The surface that the binder covers on its target, a carrier domain-containing protein, is built from helices. It presents leucine, isoleucine, methionine and alanine side chains, with acidic residues alongside. The binder is a helical miniprotein of 88 residues.

Target sequence: MKDKILGTVSEILGLDINENSIMEDIDKWDSLKTLQIIMALDEKNISIPLEKIAKVKSVKDLIIFAEEGE

Starting binder sequence: SSSEFEERFNRRRRLRRMLRFLIKLLRSFIENGDEDIRDLAIDLAKFIAPNDDDYEDLLEMLENAGDDEDAIREIIDILEEIKDRLAQ

The two are predicted to dock like this:
Amino acid sequence: MKDKILGTVSEILGLDINENSIMEDIDKWDSLKTLQIIMALDEKNISIPLEKIAKVKSVKDLIIFAEEGE
Amino acid sequence: SSSEFEERFNRRRRLRRMLRFLIKLLRSFIENGDEDIRDLAIDLAKFIAPNDDDYEDLLEMLENAGDDEDAIREIIDILEEIKDRLAQ
């Protein structure tokens, strides 16, 4: 799961990232990019709980919230 | 070509998934009143609309609905119908 999330985030942002990457440090990572990442993860059968989407601030958040939706 | 067919199929499938997600966001907003969820729904509708002319009217309806539950439920019904037609 983690590798798919990392790959998806990297692909959507067009940047090399890691599990410690945070939205605040990445200028290209705005709210629309977060939404694109969430929908791409859903397409890969990785669901983020709807109430958590607005709380995403990092790759680590995506991993944690995806594991909660298992 | 096979490549063009796959691209059109994938675009339609992605659109269906975006509509499904938009419907989920709107239902959640009705239930919880979370303005962050409404803002996400509007952002998604804005992302959909430039790619398909039929959705510009829906974006306008969504922006005008505010927190009016009946208006939002009407939008959900329209989105469900469109989503079902894309599955045909």

At the outset, the binder's first helix lays Phe21 against target Leu35, Ile38, Met39, Leu50 and Ile53. Binder Met18 meets target Met39, while binder Arg13 and Arg17 reach target Glu43. From the second helix, Asp36, Leu40, Leu44 and Phe47 together cover target Leu32, Leu35, Met39, Ile53 and Ala54.

All structures and binding effects here come from computation, not from measurement. Each trial makes one or more replacements in the parent, the best binder up to that point, and is judged against it.

The first trial changes arginine 13 to histidine in the first helix, and is predicted to be tolerated. A salt bridge to target Glu43 gives way to a marginal contact, as expected for a shorter, mostly neutral side chain. The bridge therefore seems to contribute little here. The starting design remains the parent.

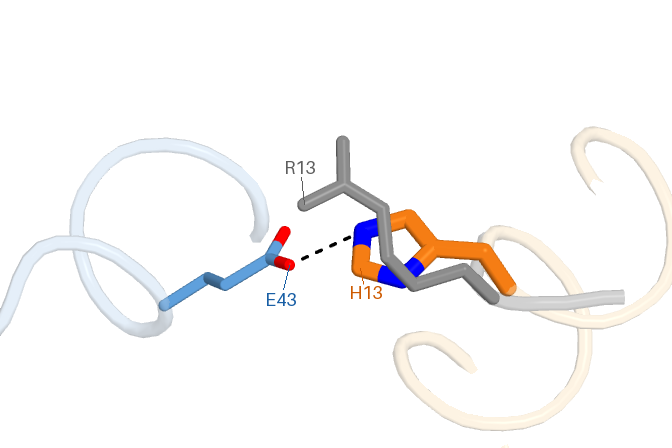
Arginine 13 to histidine near target Glu43, with the old binder laid onto the new pose; the old side chain is gray, the new one orange and the target's residues blue. Dashes in these pictures mark polar contacts in a single prediction; the discussion ignores those that don't recur across predictions.

Trial 2 combines lysine 24 to isoleucine, leucine 25 to glutamate and aspartate 43 to phenylalanine, and comes out far behind in the prediction. In the parent, Lys24 and Leu25 graze target Leu50, and Asp43 grazes target Ser31, Leu32 and Leu35. The variant cannot be placed reliably on the target. A carboxylate beside a nonpolar patch is a plausible cause, but the three effects cannot be separated.

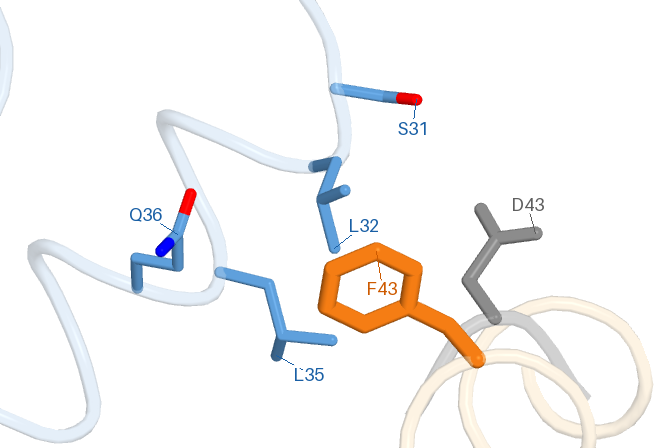
Aspartate 43 to phenylalanine, with the variant laid onto the parent's pose near target Ser31, Leu32, Leu35 and Gln36.

With aspartate 43 to isoleucine alone, in trial 3, predicted affinity increases greatly. Where the aspartate only skims the surface from the second helix, the isoleucine rests against target Leu32 and Leu35. Giving those leucines a hydrocarbon neighbour in place of a charge probably explains the gain, although binder Lys24 also acquires a salt bridge to target Asp42. Ile43 is carried forward.

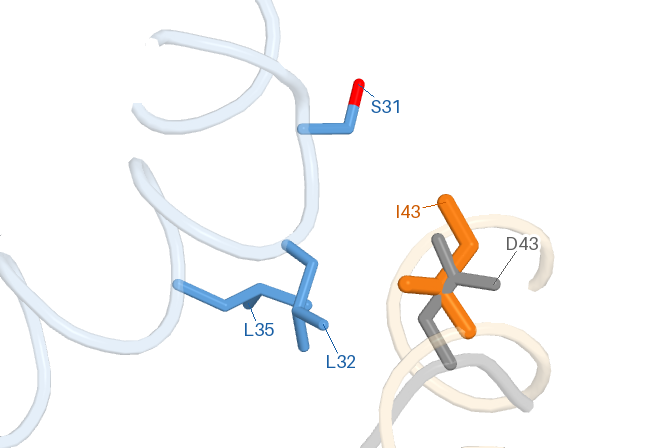
Aspartate 43 to isoleucine, with target Ser31, Leu32 and Leu35.

Trial 4 changes phenylalanine 21 to tyrosine, lysine 24 to arginine and isoleucine 37 to valine, and is inferior by the score. The parent's Phe21 touches target Ile38, Met39, Leu50 and Ile53, of which the tyrosine keeps only Met39. Binder position 24 trades its bridge to target Asp42 for contact with target Leu50, which the shortened residue 37 releases. A hydroxyl may be unwelcome on this nonpolar patch, though no single replacement can be blamed. None is kept.

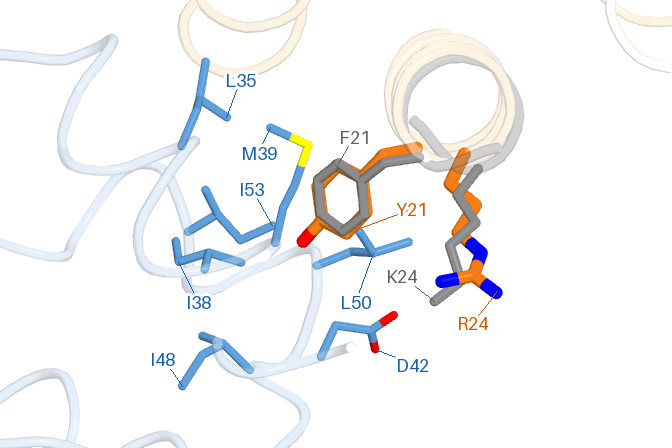
Phenylalanine 21 to tyrosine and lysine 24 to arginine, with target Leu35, Ile38, Met39, Asp42, Ile48, Leu50 and Ile53.

Leucine 40 to isoleucine, in trial 5, is predicted to be damaging. Both isomers reach from the second helix to target Leu35, Ile53 and Ala54, and binder Leu44 even gains contact with target Leu35, so the contacts do not explain the loss. Branching closer to the backbone may suit the helix less well. Leu40 stays.

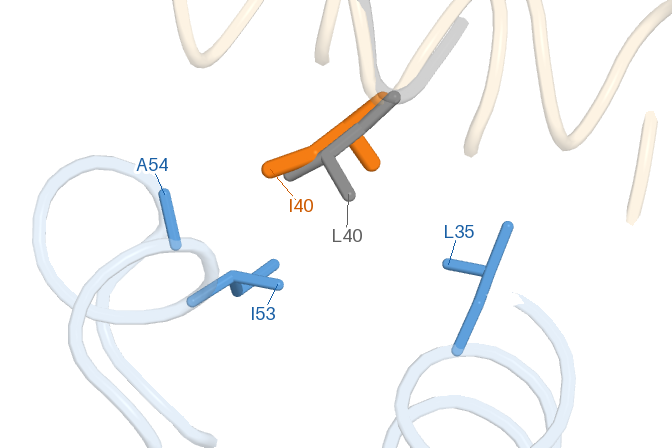
Leucine 40 to isoleucine, with target Leu35, Ile53 and Ala54.

Trial 6 changes leucine 25 to alanine, and predicted affinity decreases sharply. Although the leucine only brushes target Leu35 and Leu50, the variant has no dependable bound arrangement. Nonpolar bulk at this point in the first helix may fill space at the interface or support the binder's own fold. The replacement is dropped.

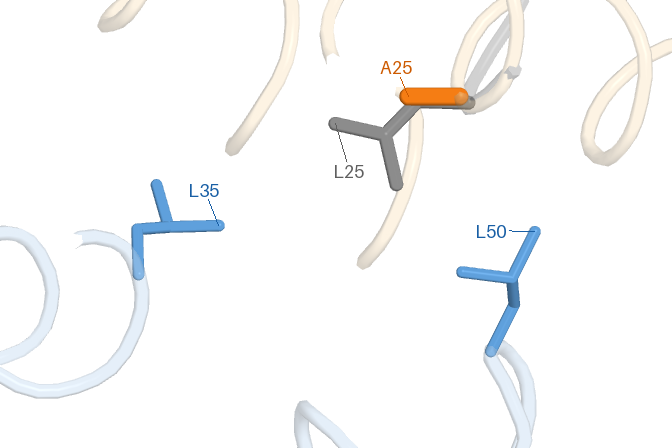
Leucine 25 to alanine, with the variant laid onto the parent's pose near target Leu35 and Leu50.

In trial 7, leucine 44 to lysine is predicted to be severely damaging. The parent's leucine, on the second helix, lies against target Met39, whereas the variant's placement is uncertain. Burying an ammonium group beside methionine would probably strip it of water without supplying a countercharge. The parent keeps Leu44.

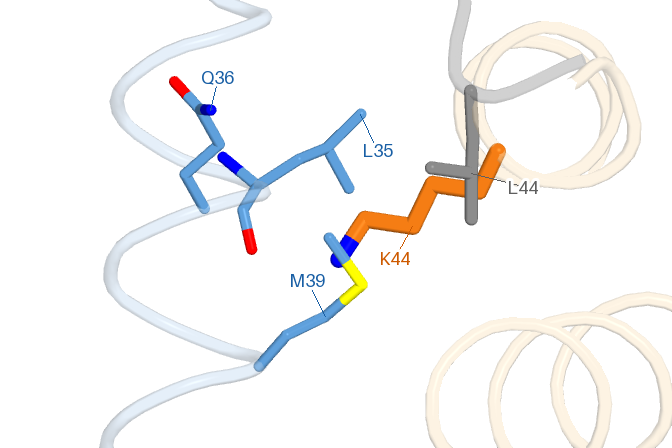
Leucine 44 to lysine, with the variant laid onto the parent's pose near target Leu35, Gln36 and Met39.

Trial 8, leucine 25 to phenylalanine, comes out far ahead in the prediction. The ring turns glancing contacts with target Leu35 and Leu50 into close packing and also reaches target Ile53. Together with the alanine result, this suggests a space that rewards a large nonpolar side chain.

Nearby contacts shift as well. Binder Arg13 forms a salt bridge with target Glu43, while binder Arg17 moves its bridge from that glutamate to target Asp42 and leans on target Met39. Binder Lys24 loses its bridge to that aspartate, and binder Phe21 leaves target Leu50. The Phe25 variant becomes the parent.

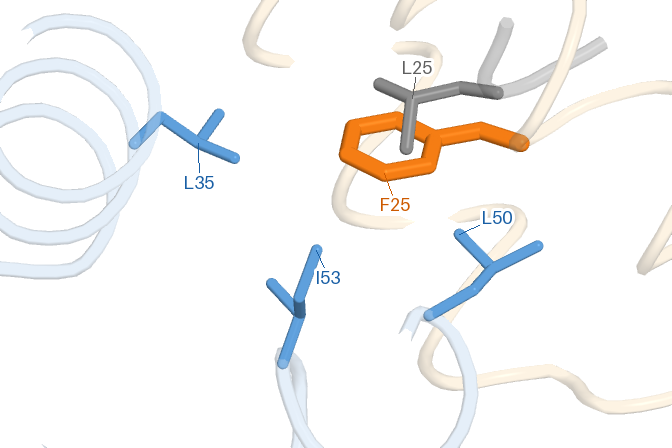
Leucine 25 to phenylalanine, with target Leu35, Leu50 and Ile53.

Trial 9 brings together methionine 18 to glutamine, isoleucine 37 to tyrosine and proline 50 to glutamate, and is superior by the score. Binder Ile37 scarcely reaches target Leu50, but the tyrosine lies against target Leu50 and Ala54 and hydrogen-bonds to their backbone. Binder Gln18 preserves the contact with target Met39, and binder position 50 has no lasting contact in either form. Elsewhere, binder Asp36 gains target Ala54 and binder Ser28 loses target Leu50. The tyrosine is the most visible change, but this trial cannot assign it the credit. All three replacements are carried forward.

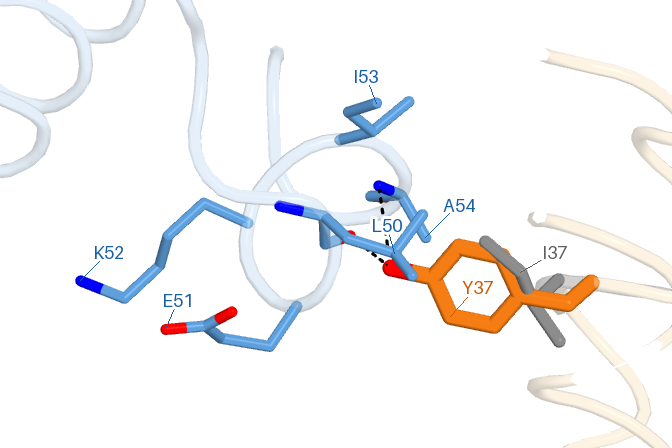
Isoleucine 37 to tyrosine, with target Leu50, Glu51, Lys52, Ile53 and Ala54.

Phenylalanine 47 to histidine, in trial 10, leaves predicted affinity essentially unchanged. Either ring covers target Leu32 from the second helix, which suggests that this contact can accept a smaller, more polar aromatic group. With no gain, the parent retains Phe47.

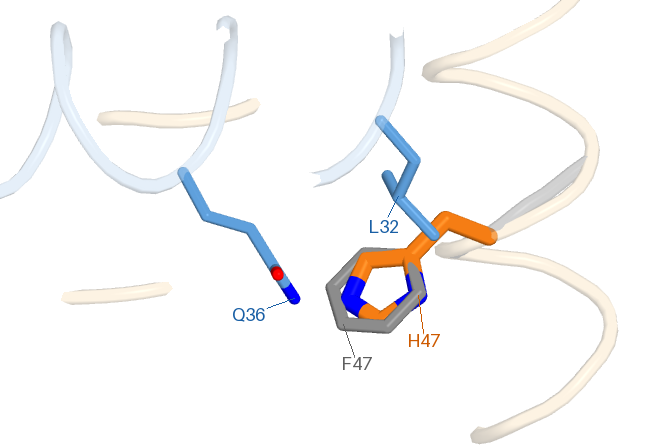
Phenylalanine 47 to histidine, with target Leu32 and Gln36.

Trial 11 changes leucine 44 to phenylalanine and is markedly inferior by the score. The ring keeps the leucine's contact with target Met39 and adds target Leu35, but binder Ile43 loses its hold on that same residue. The larger side chain may crowd its neighbour out of a good fit. Since lysine also fares poorly here, both shape and nonpolar character appear to matter, and Leu44 stays.

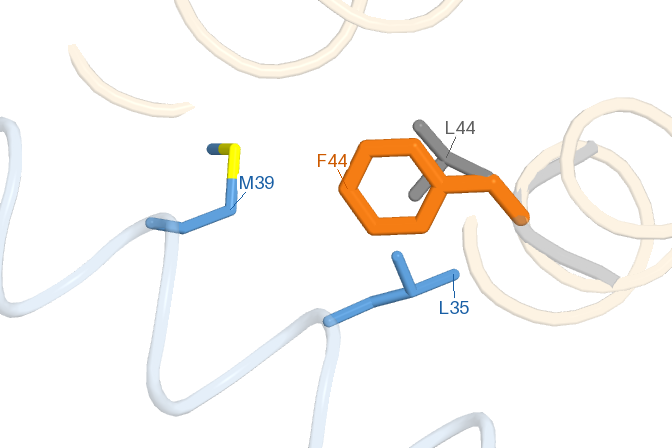
Leucine 44 to phenylalanine, with target Leu35 and Met39.

When trial 12 changes phenylalanine 21 to leucine, predicted affinity decreases steeply. The ring spans target Ile38, Met39, Asp42 and Ile53, while leucine reaches only Met39. Binder Arg17 and Gln18 also come away from that methionine, and Arg17 no longer packs against target Asp42. The broad ring thus appears both to cover the patch and to keep its neighbours seated. It is retained.

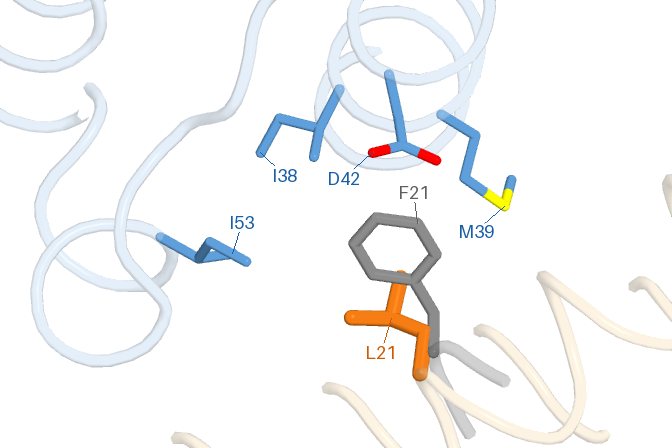
Phenylalanine 21 to leucine, with target Ile38, Met39, Asp42 and Ile53.

Trial 13 combines arginine 38 to leucine, alanine 41 to glycine and phenylalanine 47 to histidine, all in the second helix, and comes out level in the prediction. Binder positions 38 and 41 have no persistent target contact before or after, and histidine again covers target Leu32. Contacts from binder Asp36 to target Ala54 and from binder Ile43 to target Leu35 lapse without evident cost, so losing the latter is unlikely to explain trial 11 by itself. The parent stands.

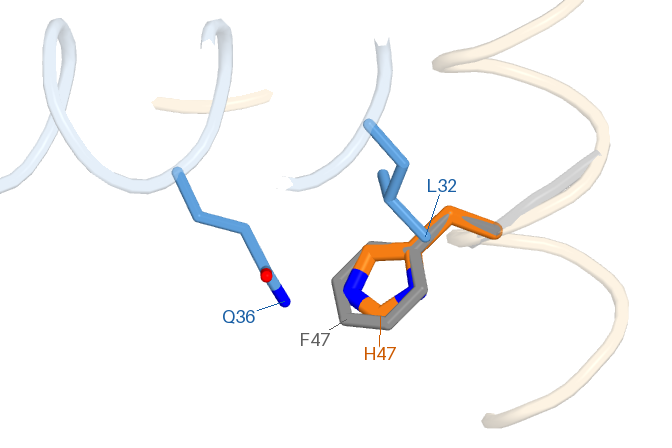
Phenylalanine 47 to histidine in trial 13, with target Leu32 and Gln36.

Serine 2 to leucine, in trial 14, is predicted to be tolerated. Neither residue engages the target from the start of the first helix, so the added hydrocarbon presumably has nothing there to cover. It is not adopted.

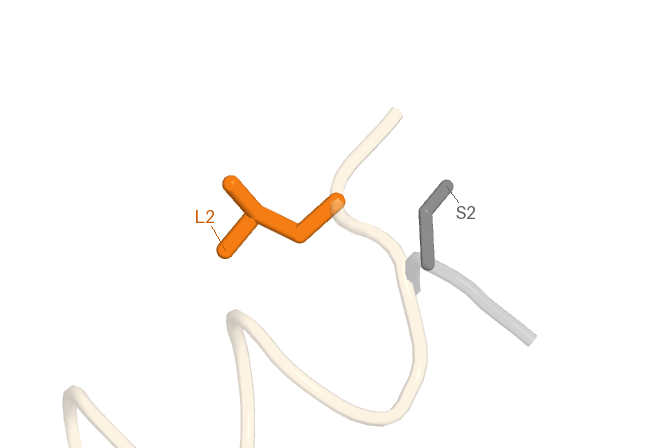
Serine 2 to leucine, with the old binder laid onto the new pose and no target residue close enough to draw.

Trial 15, glutamate 69 to proline, is about equal to the parent by the score. The site lies in the binder's fourth helix, off the interface in both designs. Proline can disrupt a helix, but any such effect fails to register here, and the glutamate remains.

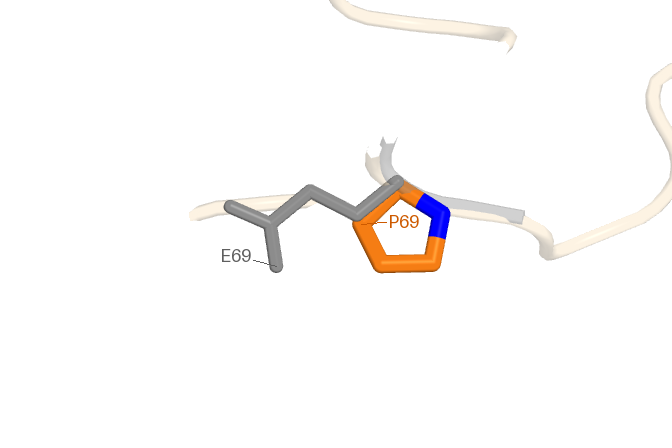
Glutamate 69 to proline, with no target residue close enough to draw.

In trial 16, glutamate 7 to arginine makes little difference to predicted affinity. A positive charge might seem suited to an acidic target, but neither side chain finds a steady partner on it from this early part of the first helix. The parent is unchanged.

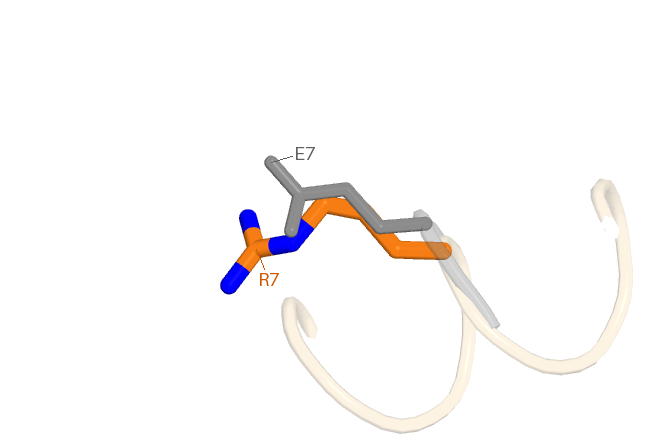
Glutamate 7 to arginine, with no target residue near enough to show.

Trial 17 joins phenylalanine 21 to leucine, lysine 24 to arginine and leucine 40 to isoleucine, and falls far behind in the prediction. In the parent, Phe21 covers the patch around target Met39, Lys24 rests on target Leu50, and Leu40 meets target Leu35 and Ala54. The variant yields no trustworthy complex and is set aside. The result agrees with the separate losses at binder positions 21 and 40, while the arginine's share is unknown.

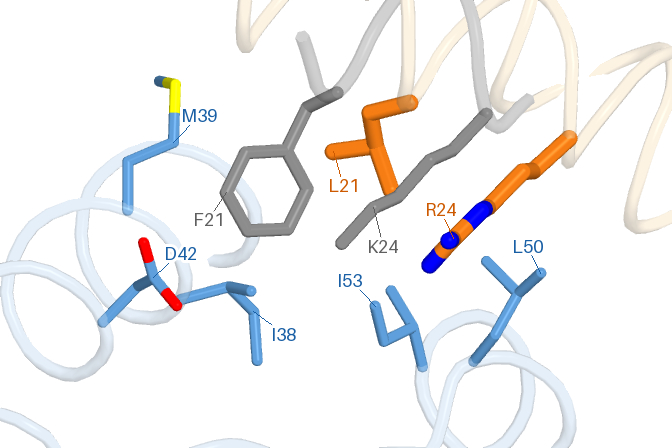
Phenylalanine 21 to leucine and lysine 24 to arginine, with target Ile38, Met39, Asp42, Leu50 and Ile53.

Tyrosine 37 to aspartate, in trial 18, is predicted to be tolerated. The packing and backbone hydrogen bonds to target Leu50 and Ala54 disappear, and the aspartate makes no stable contact in their place. These interactions therefore seem dispensable, which cautions against crediting the tyrosine alone for trial 9. The parent keeps Tyr37.

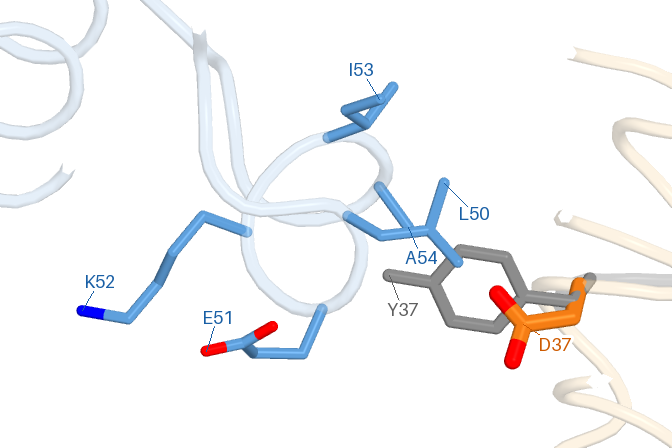
Tyrosine 37 to aspartate, with target Leu50, Glu51, Lys52, Ile53 and Ala54.

The best design overall is the one from trial 9, carrying Gln18, Phe25, Tyr37, Ile43 and Glu50. It comes out far ahead of the starting binder in the prediction, and its interface is modelled with confidence.

Final binder sequence: SSSEFEERFNRRRRLRRQLRFLIKFLRSFIENGDEDYRDLAIILAKFIAENDDDYEDLLEMLENAGDDEDAIREIIDILEEIKDRLAQ

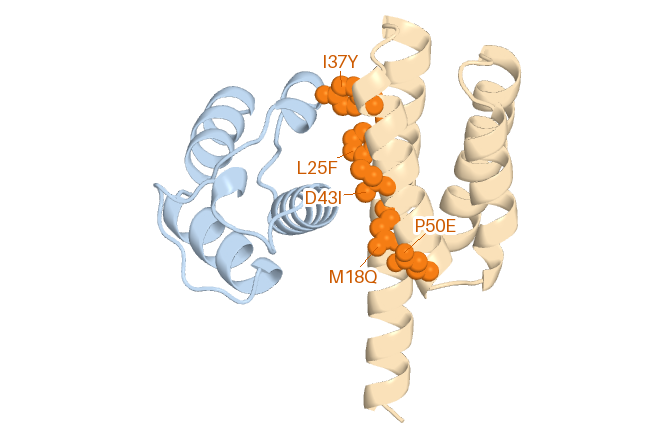
The whole final complex, with the target pale blue, the binder pale orange and the side chains that differ from the start as orange spheres.

Against this target, the predictions favor closely fitted nonpolar side chains on two binder helices. The first helix does best with phenylalanine at both 21 and 25, the pair covering target Leu35, Ile38, Met39, Leu50 and Ile53. On the second, the preferred residues are isoleucine at 43 against target Leu32 and Leu35, leucine at 40 against target Leu35 and Ala54, and leucine at 44 against target Met39.

Around this core, the demands appear looser. Binder Arg17 and Arg20 pair with target Asp42, though neither is tested by replacement, and binder Arg13 pairs with target Glu43. Histidine is accepted at binder positions 13 and 47, as is aspartate at 37, and single replacements away from the interface bring no predicted gain. The changes to avoid lie in the binder's core contacts: shrinking the side chain at 21 or 25, moving the branch point at 40, or placing a positive charge or a bulky ring at 44.